Side-chain requirements for a minibinder against an exported Proteus protein

A surface built largely from strands and loops asks two things of a binder: polar groups need hydrogen-bond partners to replace water, and nonpolar side chains need close-fitting cover. The site studied here, on a periplasmic/exported protein from Proteus, posed both problems, with serines and threonines lying among leucines, a methionine and charged residues.

The target sequence was: MRRFLLAGMLMVFSFQAFSASLSTVSKLQFGDEWPFTREEVMLNCRADGAWFVINPATLVQYPLNDIAMTQMKSGKVNAQLIDVILLADPNDPEKKKSVEAIQSAFKLLCDKN

The 90-residue minibinder began as: MTKEEFLNKALQKDSKEEMEEGLKRAIPYYQPGMWLAQIKFEALSGKIRYFIMPLKQPFSSEEEAMEYVKGEYSNVEVLAAAKASPELLQ

Here is the predicted structure of the unmutated complex.
């Protein structure tokens, strides 16, 4: 297998395919809308449209959209349910905090591709 | 190579602490043949961040590993890569 041919083909096909995008977000940035038990996570917008939250301390990933959830359930990726890192809803302790602010961050991150 | 040698390959003004933390995070996931990349990116906040990216694909060189990461991500700068070893992760 030629290393330079893979890079050349990647440049041709990947230029027409979407690349993944990576960022971090923190509790300080989001204030009261922050839903996670940790103070910082990474966001990975995969090229195939899967959205994964990543705990940067453990490298465990958590699916946030249906594409990523399907990948976890089918065994395509090793991930854990996002509920395990969500805070309880302050107005209803039987519910988890909303992830809407994080979903908005993903839309921004993925659109910058 | 040693941890210090790896970090010094891509030393940036404020990168050392984040890269050292990234190496510590990689220790429990070490597998023979694993590669590590030093990456730099601008977070959505505008803050410049540094990260150690574990790579499980086989590579024959630092250049090959760096080109792989560069091709996979549209928004990261790849500063260095190395094959992980117990010496590097100590």
């Amino acid at each position: 297998m030629r290393r330079f041919l893979l890079a050349g083909m990647l440049m041709v096909f990947s230029f027409q395919a979407f690349s993944a995008s990576l960022s971090t977000v923190s509790k300080l940035q989001f204030g009261d809308e922050w839903p996670f038990t940790r103070e910082e996570v990474m966001l990975n917008c995969r090229a195939d449209g899967a959205w994964f939250v990543i705990n940067p301390a453990t490298l465990v990933q958590y699916p946030l959209n249906d594409i990523a959830m399907t990948q976890m359930k089918s065994g395509k990726v090793n991930a854990q349910l996002i509920d395990v890192i969500l805070l309880a809803d302050p107005n209803d302790p039987e519910k988890k905090k909303s992830v809407e602010a994080i979903q908005s961050a993903f839309k921004l991150l993925c659109d910058k591709n | 190579m040693t941890k210090e040698e790896f970090l010094n390959k891509a030393l940036q003004k404020d990168s050392k602490e984040e890269m050292e933390e990234g190496l510590k995070r990689a220790i429990p996931y070490y597998q023979p043949g694993m590669w590590l990349a030093q990456i730099k990116f601008e977070a959505l906040s505008g803050k410049i961040r540094y990260f150690i990216m574990p790579l499980k694909q086989p590579f024959s060189s630092e250049e090959e590993a760096m080109e792989y990461v560069k091709g996979e991500y549209s928004n990261v700068e790849v500063l260095a890569a190395a094959k992980a070893s117990p010496e590097l992760l100590q």

All structures and binding effects described here, however plausible, were computed rather than measured. Each candidate was made from the parent sequence, meaning the best design up to that point.

The first candidate combined S60K, in a loop with no steady target contact, and Y73F, at a loop tyrosine resting against target Ala20 and Leu22. The pair was predicted to be severely damaging. No reliable binding pose emerged, and the effects of the two swaps could not be separated.

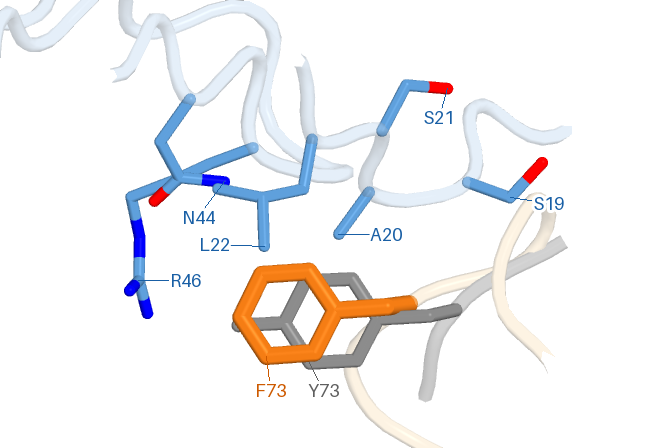
Y73F is shown with the old side chain in gray, the new one in orange, and target residues including Ala20 and Leu22 in blue. In every panel, a dashed line is a polar contact in that particular model; the description keeps to bonds found in a majority of the models.

S74H replaced a loop serine that hydrogen-bonded to target Ser21 and Asn113 and paired backbones with Ala20. Predicted affinity increased, and the swap was carried forward. Histidine kept the Ala20 and Ser21 bonds, lay against target Ser19, Ser21 and Asn113, and bonded to the Lys112 backbone. Binder Glu42 and Leu44 also gained backbone bonds to target Ser23 and Thr24, suggesting that the larger polar ring helped seat the binder along this strand.

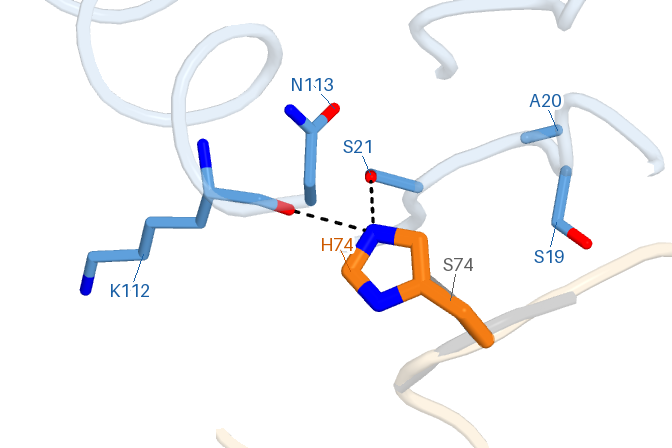
S74H is shown with target Ser19, Ala20, Ser21, Lys112 and Asn113.

Y73F was next made alone, removing the hydroxyl from the ring covering target Ala20 and Leu22. The candidate was predicted to bind far worse. Phenylalanine retained both contacts, but the newly gained backbone bonds to target Ser23 and Thr24 disappeared, as did packing against Val25. The cost may therefore have arisen elsewhere along the strand.

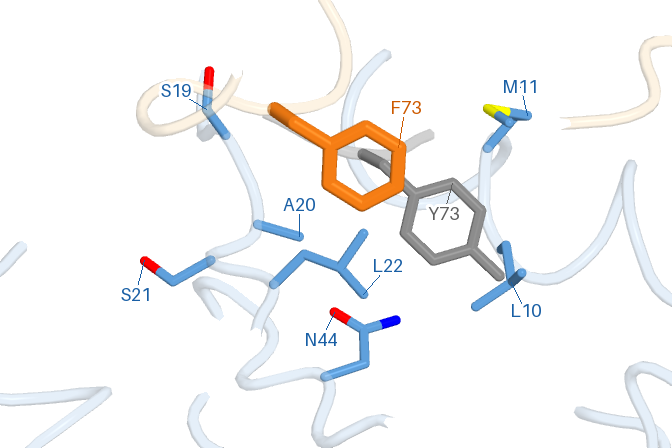
Y73F is shown among target residues including Ala20, Leu22 and Asn44.

P54K exchanged a proline in the binder's second strand that touched target Leu59. Predicted affinity decreased sharply, and the complex could not be modelled with confidence. A long, charged side chain probably suited this compact nonpolar contact poorly.

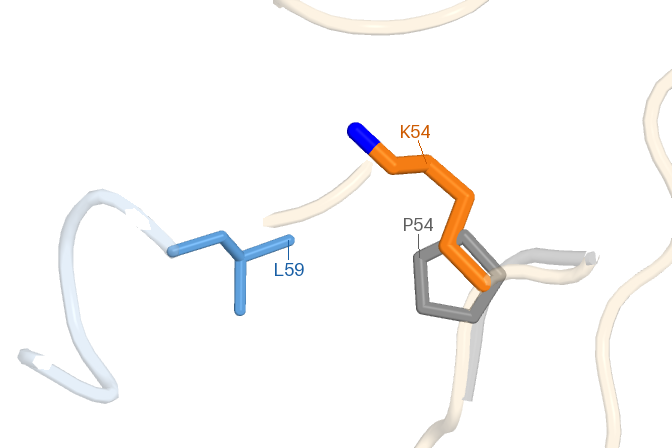
P54K is shown beside target Leu59.

I39Q and S45T altered a first-strand isoleucine that grazed target Leu22 and a loop serine that grazed target Gln29. Together they were predicted to be highly damaging, leaving no dependable pose. Such marginal contacts did not explain the result, although losing a nonpolar strand residue might have disturbed the binder's fold.

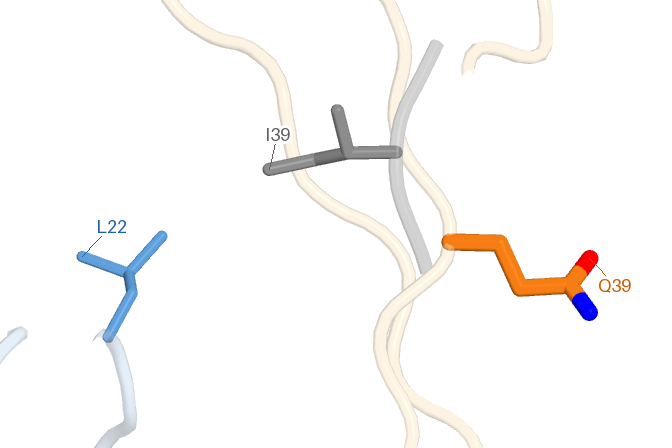
I39Q is overlaid on the parent pose near target Leu22.

F41G removed a first-strand ring that lay against target Ser23 and Thr24. Much worse binding was predicted, with no convincing placement of the binder. Glycine presumably both left a gap and loosened the strand.

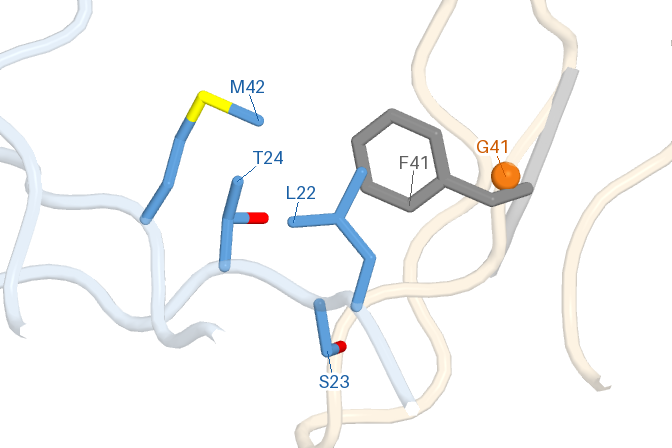
F41G is overlaid on the parent pose with target Leu22, Ser23, Thr24 and Met42.

E42D shortened the neighbouring binder residue, whose backbone bonded to target Ser23. Predicted affinity fell steeply, and the pose became uncertain. Since the charge was unchanged, aspartate's weaker preference for strands was a possible cause.

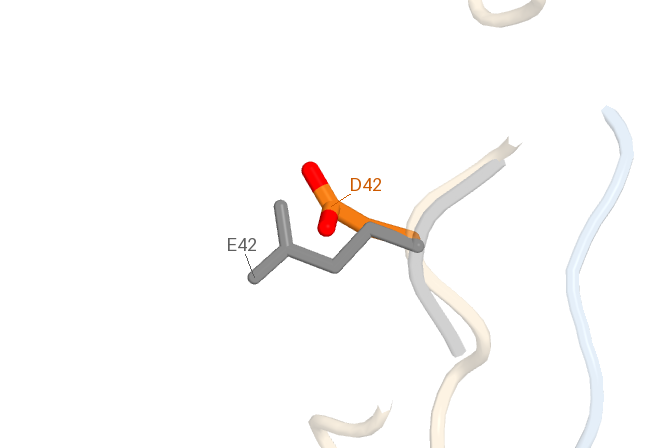
E42D is overlaid on the parent pose, with no target residue close enough to draw.

The next candidate carried R49Q, F51L, E72N and V76I. In the binder's second strand, Arg49 had bonded to target Thr24 and formed a salt bridge with Glu40, while Phe51 covered target Met42 and Pro56. Binder Glu72 had paired backbones with target Ala20, and binder Val76 touched target Leu22. The combination was predicted to be very damaging and gave no reliable pose. Loss of the charge or the ring could have contributed.

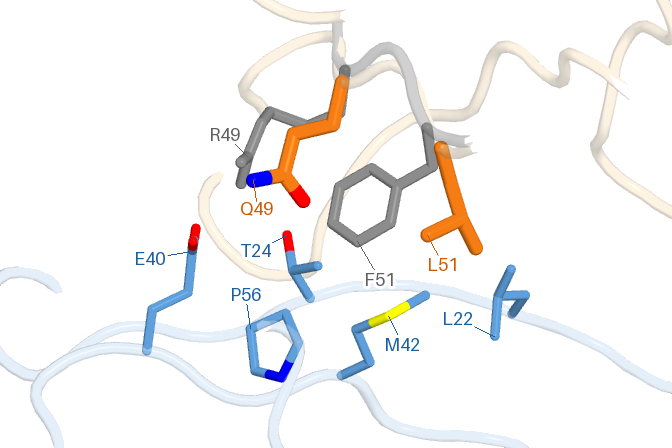
F51L and R49Q are overlaid on the parent pose near target Thr24, Glu40, Met42 and Pro56.

A10S and Q12L, at loop positions without steady contacts, were combined with F41L and Y73F, whose original rings touched target Ser23 and Thr24, and Ala20 and Leu22, respectively. This candidate was predicted to bind better and became the parent sequence. Binder Leu41 additionally reached target Leu22, binder Phe73 kept the tyrosine's partners, and positions 10 and 12 remained unengaged. Binder Arg25 lost its hold on target Pro56 and Ala57. Leucine may have fitted the strand better, but no swap could be credited alone, and the contacts did not explain why Y73F was now accommodated.

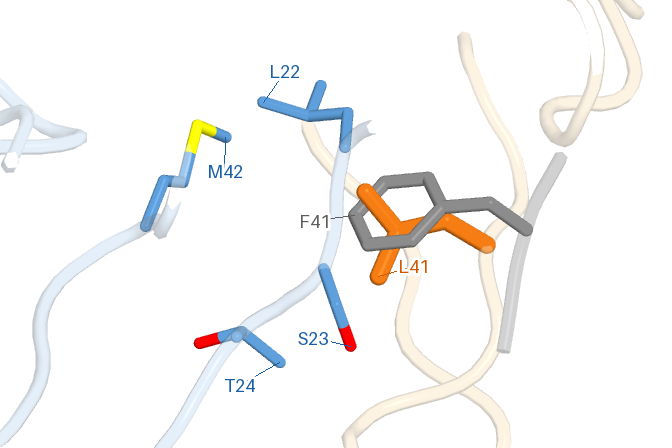
F41L is shown with target Leu22, Ser23, Thr24 and Met42.

Q38A trimmed a first-strand glutamine that had no lasting target contact. Predicted affinity decreased. Alanine was equally unengaged, and binder Arg25 regained contact with target Ala57, so the interface offered no clear explanation.

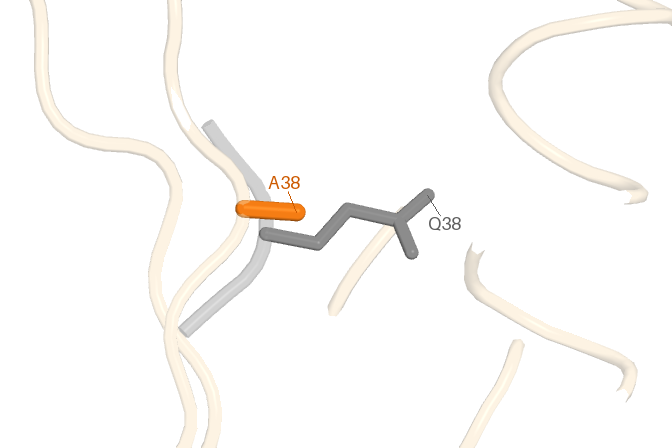
Q38A is shown with no target residue close enough to draw.

K9E and Q31P changed two binder loop residues, neither in steady contact with the target. The pair was predicted to be strongly advantageous, and both swaps entered the parent sequence. Glu9 only brushed target Pro56 and Ala57, and Pro31 made no steady contact. However, binder Leu11 now paired backbones with target Pro56 and covered Leu59, while binder Leu12 reached target Thr24, which binder Leu41 and Phe51 released. The charge reversal, the stiffer proline or both may have helped this leucine-bearing loop settle onto the target.

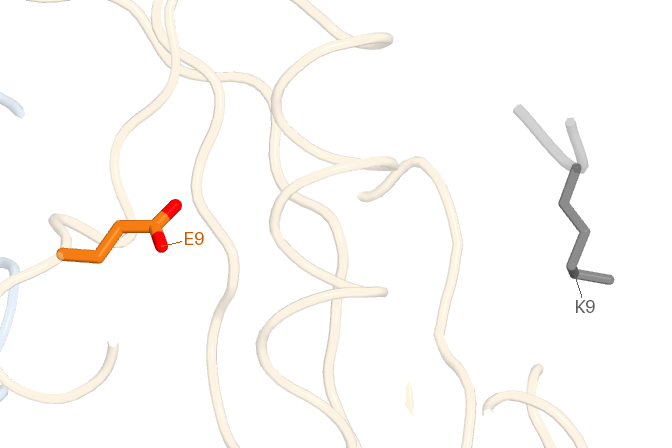
K9E is shown with the old binder overlaid on the new pose and no target residue close enough to draw.

L11A, L41E, S45W and R49H were then made together. The original residues had, respectively, engaged target Pro56 and Leu59, covered Leu22 and Ser23, grazed Gln29, and formed the salt bridge with Glu40. A large decrease in affinity was predicted, without a trustworthy pose. Reduced nonpolar cover, a charge beside target Leu22 and a lost salt bridge were all plausible causes.

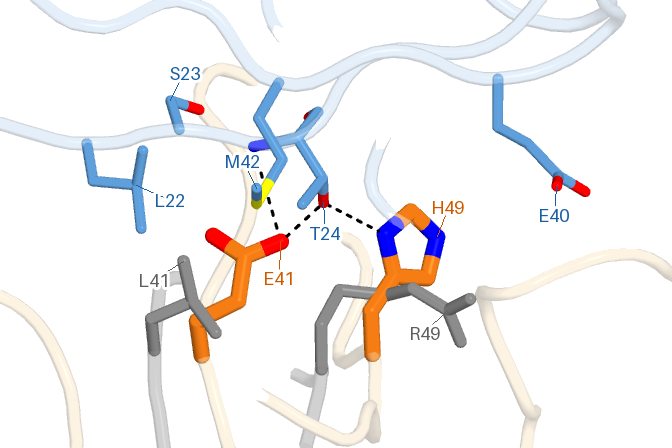
L41E and R49H are shown with target Leu22, Ser23, Thr24, Glu40 and Met42.

Another candidate joined L11F, at that same loop leucine, with A43F, E72I and N75R. Binder Ala43 had touched target Thr24, Glu72 had bonded to target Ala20, and Asn75 had lain against target Ser21 while bonding to the Leu22 backbone. It was predicted to bind far worse and could not be placed reliably. The bulkier side chains may have crowded a closely fitted interface.

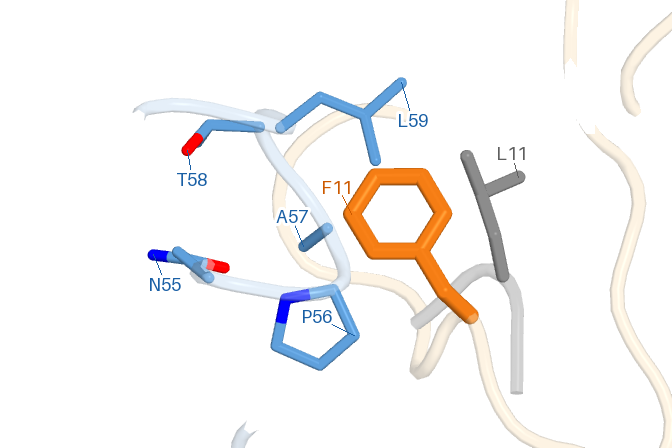
L11F is overlaid on the parent pose beside target Asn55 through Leu59.

E9M replaced the loop glutamate at the fringe of target Pro56 and Ala57. The swap was predicted to be damaging. Methionine brushed the same residues, so the contacts gave no explanation, though the negative charge may have mattered.

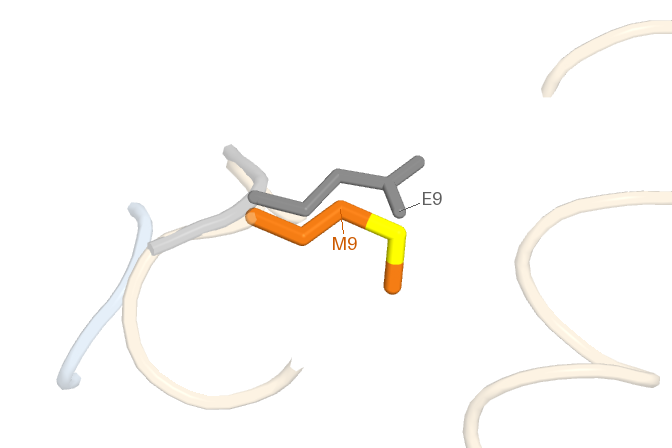
E9M is shown with no target residue near enough to include.

L44K, F51Y, F73L and N75K came next. Binder Leu44 had made backbone bonds to target Ser23 and Thr24 and nestled against Val25, Ala105 and Leu109. Binder Phe51 had covered target Met42 and Leu59, while Phe73 and Asn75 lined target Ala20 through Leu22. Predicted affinity dropped greatly, and no credible pose remained. Lysine in the nonpolar surroundings of position 44 was a likely, though unisolated, liability.

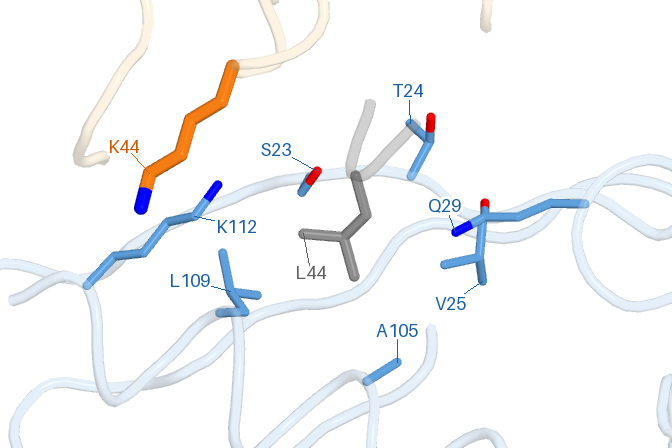
L44K is overlaid on the parent pose among target residues including Val25, Ala105 and Leu109.

L7E, at a helix residue skimming target Ala57 and Thr58, accompanied L41Y, E42T and H74S. Binder Leu41 had covered target Leu22 and Ser23, Glu42 had bonded to target Ser23, and His74 had engaged target Ser19, Ala20 and Asn113. The set was predicted to be severely damaging. Tyr41 gained a hydrogen bond to target Thr24 but left Leu22, Thr42 lost the backbone bond, and Ser74 lacked histidine's packing. These losses apparently outweighed the new polar contacts.

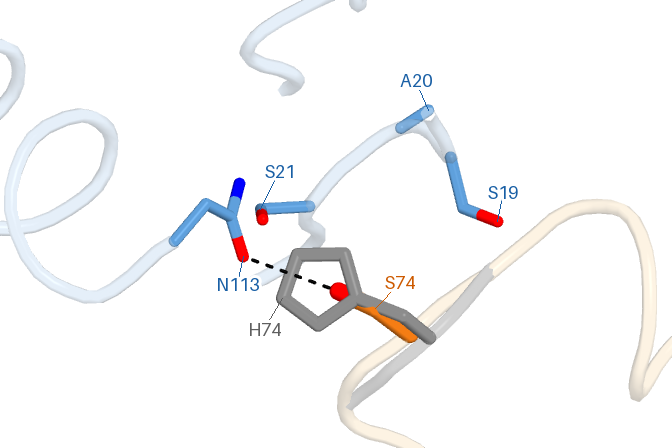
H74S is shown with target Ser19, Ala20, Ser21 and Asn113.

N8D, L11M, R49E and E72F altered, respectively, a helix residue grazing target Arg38 and Ala57, the leucine on target Pro56 and Leu59, the partner of target Glu40, and the helix residue bonded to target Ala20. Far worse binding was predicted, with the pose unresolved. Repulsion between binder Glu49 and target Glu40 was one reasonable explanation.

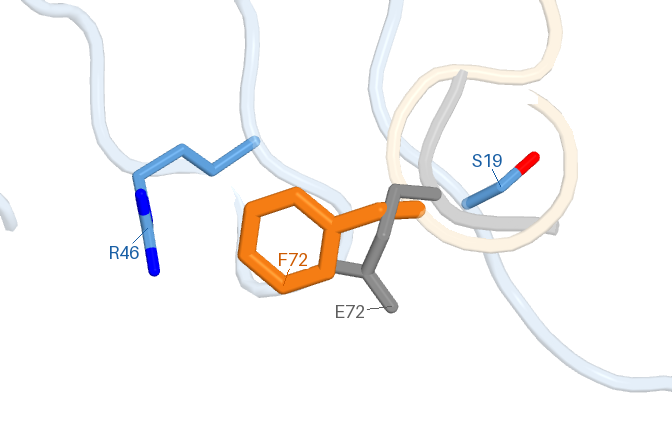
E72F is overlaid on the parent pose near target Ser19 and Arg46.

E9S put a small, neutral residue in place of the glutamate bordering target Pro56 and Ala57. Predicted affinity decreased greatly. Serine made no steady contact, the pose shifted, binder Leu11 lost target Pro56 and Leu59, and binder Leu12 lost target Thr24. Alongside the milder methionine result, this suggested that both length and charge at position 9 helped position the loop.

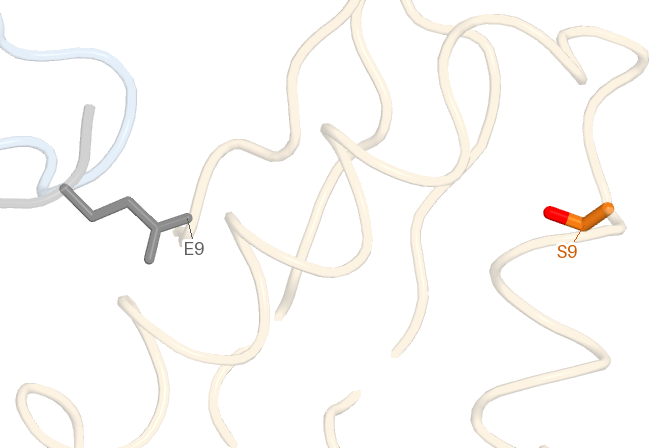
E9S is shown with the old binder overlaid on the new pose and no target residue close enough to draw.

S10E changed a loop serine that lightly touched target Arg38, Pro56 and Ala57. The candidate was predicted to bind worse. Glu10 made no steady contact, and although binder Asn8 gained a bond to target Arg38, binder Leu11 lost target Pro56 and Leu59, and binder Leu12 left target Met42. The added glutamate probably drew the loop into a less favourable arrangement.

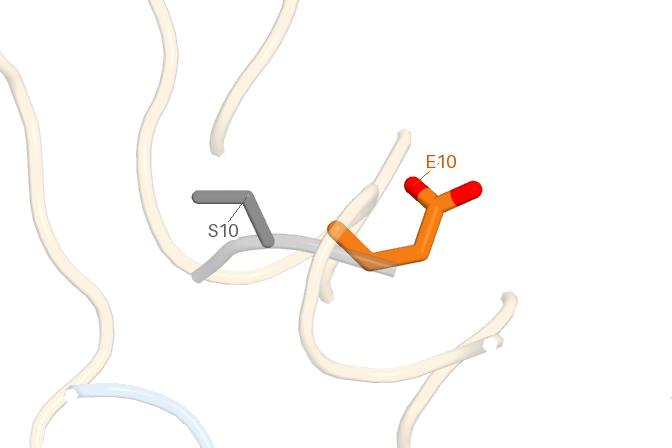
S10E is shown with the old binder overlaid on the new pose and no target residue near enough to include.

The best design overall thus carried K9E, A10S, Q12L, Q31P, F41L, Y73F and S74H. It had a confidently modelled interface and was predicted to bind far better than the starting design.

Its sequence was: MTKEEFLNESLLKDSKEEMEEGLKRAIPYYPPGMWLAQIKLEALSGKIRYFIMPLKQPFSSEEEAMEYVKGEFHNVEVLAAAKASPELLQ

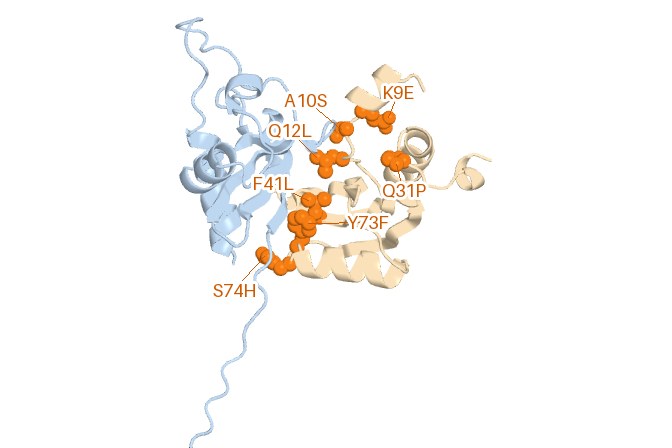
The final complex is shown with the target in pale blue, the binder in pale orange, and side chains differing from the start as orange spheres.

The predictions favoured a binder that followed target Ser19 through Thr24 with backbone hydrogen bonds from positions 42, 44, 72 and 74, supported by histidine at 74 and asparagine at 75. Around these they favoured nonpolar cover: binder Leu41, Phe73 and Val76 on target Leu22, binder Leu44 against target Val25, Ala105 and Leu109, and binder Leu11, Leu12, Phe51 and Pro54 across the target's Met42, Pro56 and Leu59 patch. Binder Arg49 supplied a positive partner for target Glu40, and glutamate was preferred at position 9 despite little direct contact. Single swaps argued against glycine at 41, aspartate at 42, lysine at 54, alanine at 38, glutamate at 10, and serine or methionine at 9, while phenylalanine at 73 depended on its context. Combined swaps suggested, less firmly, avoiding charges on the nonpolar patches and extra bulk where the fit was already close.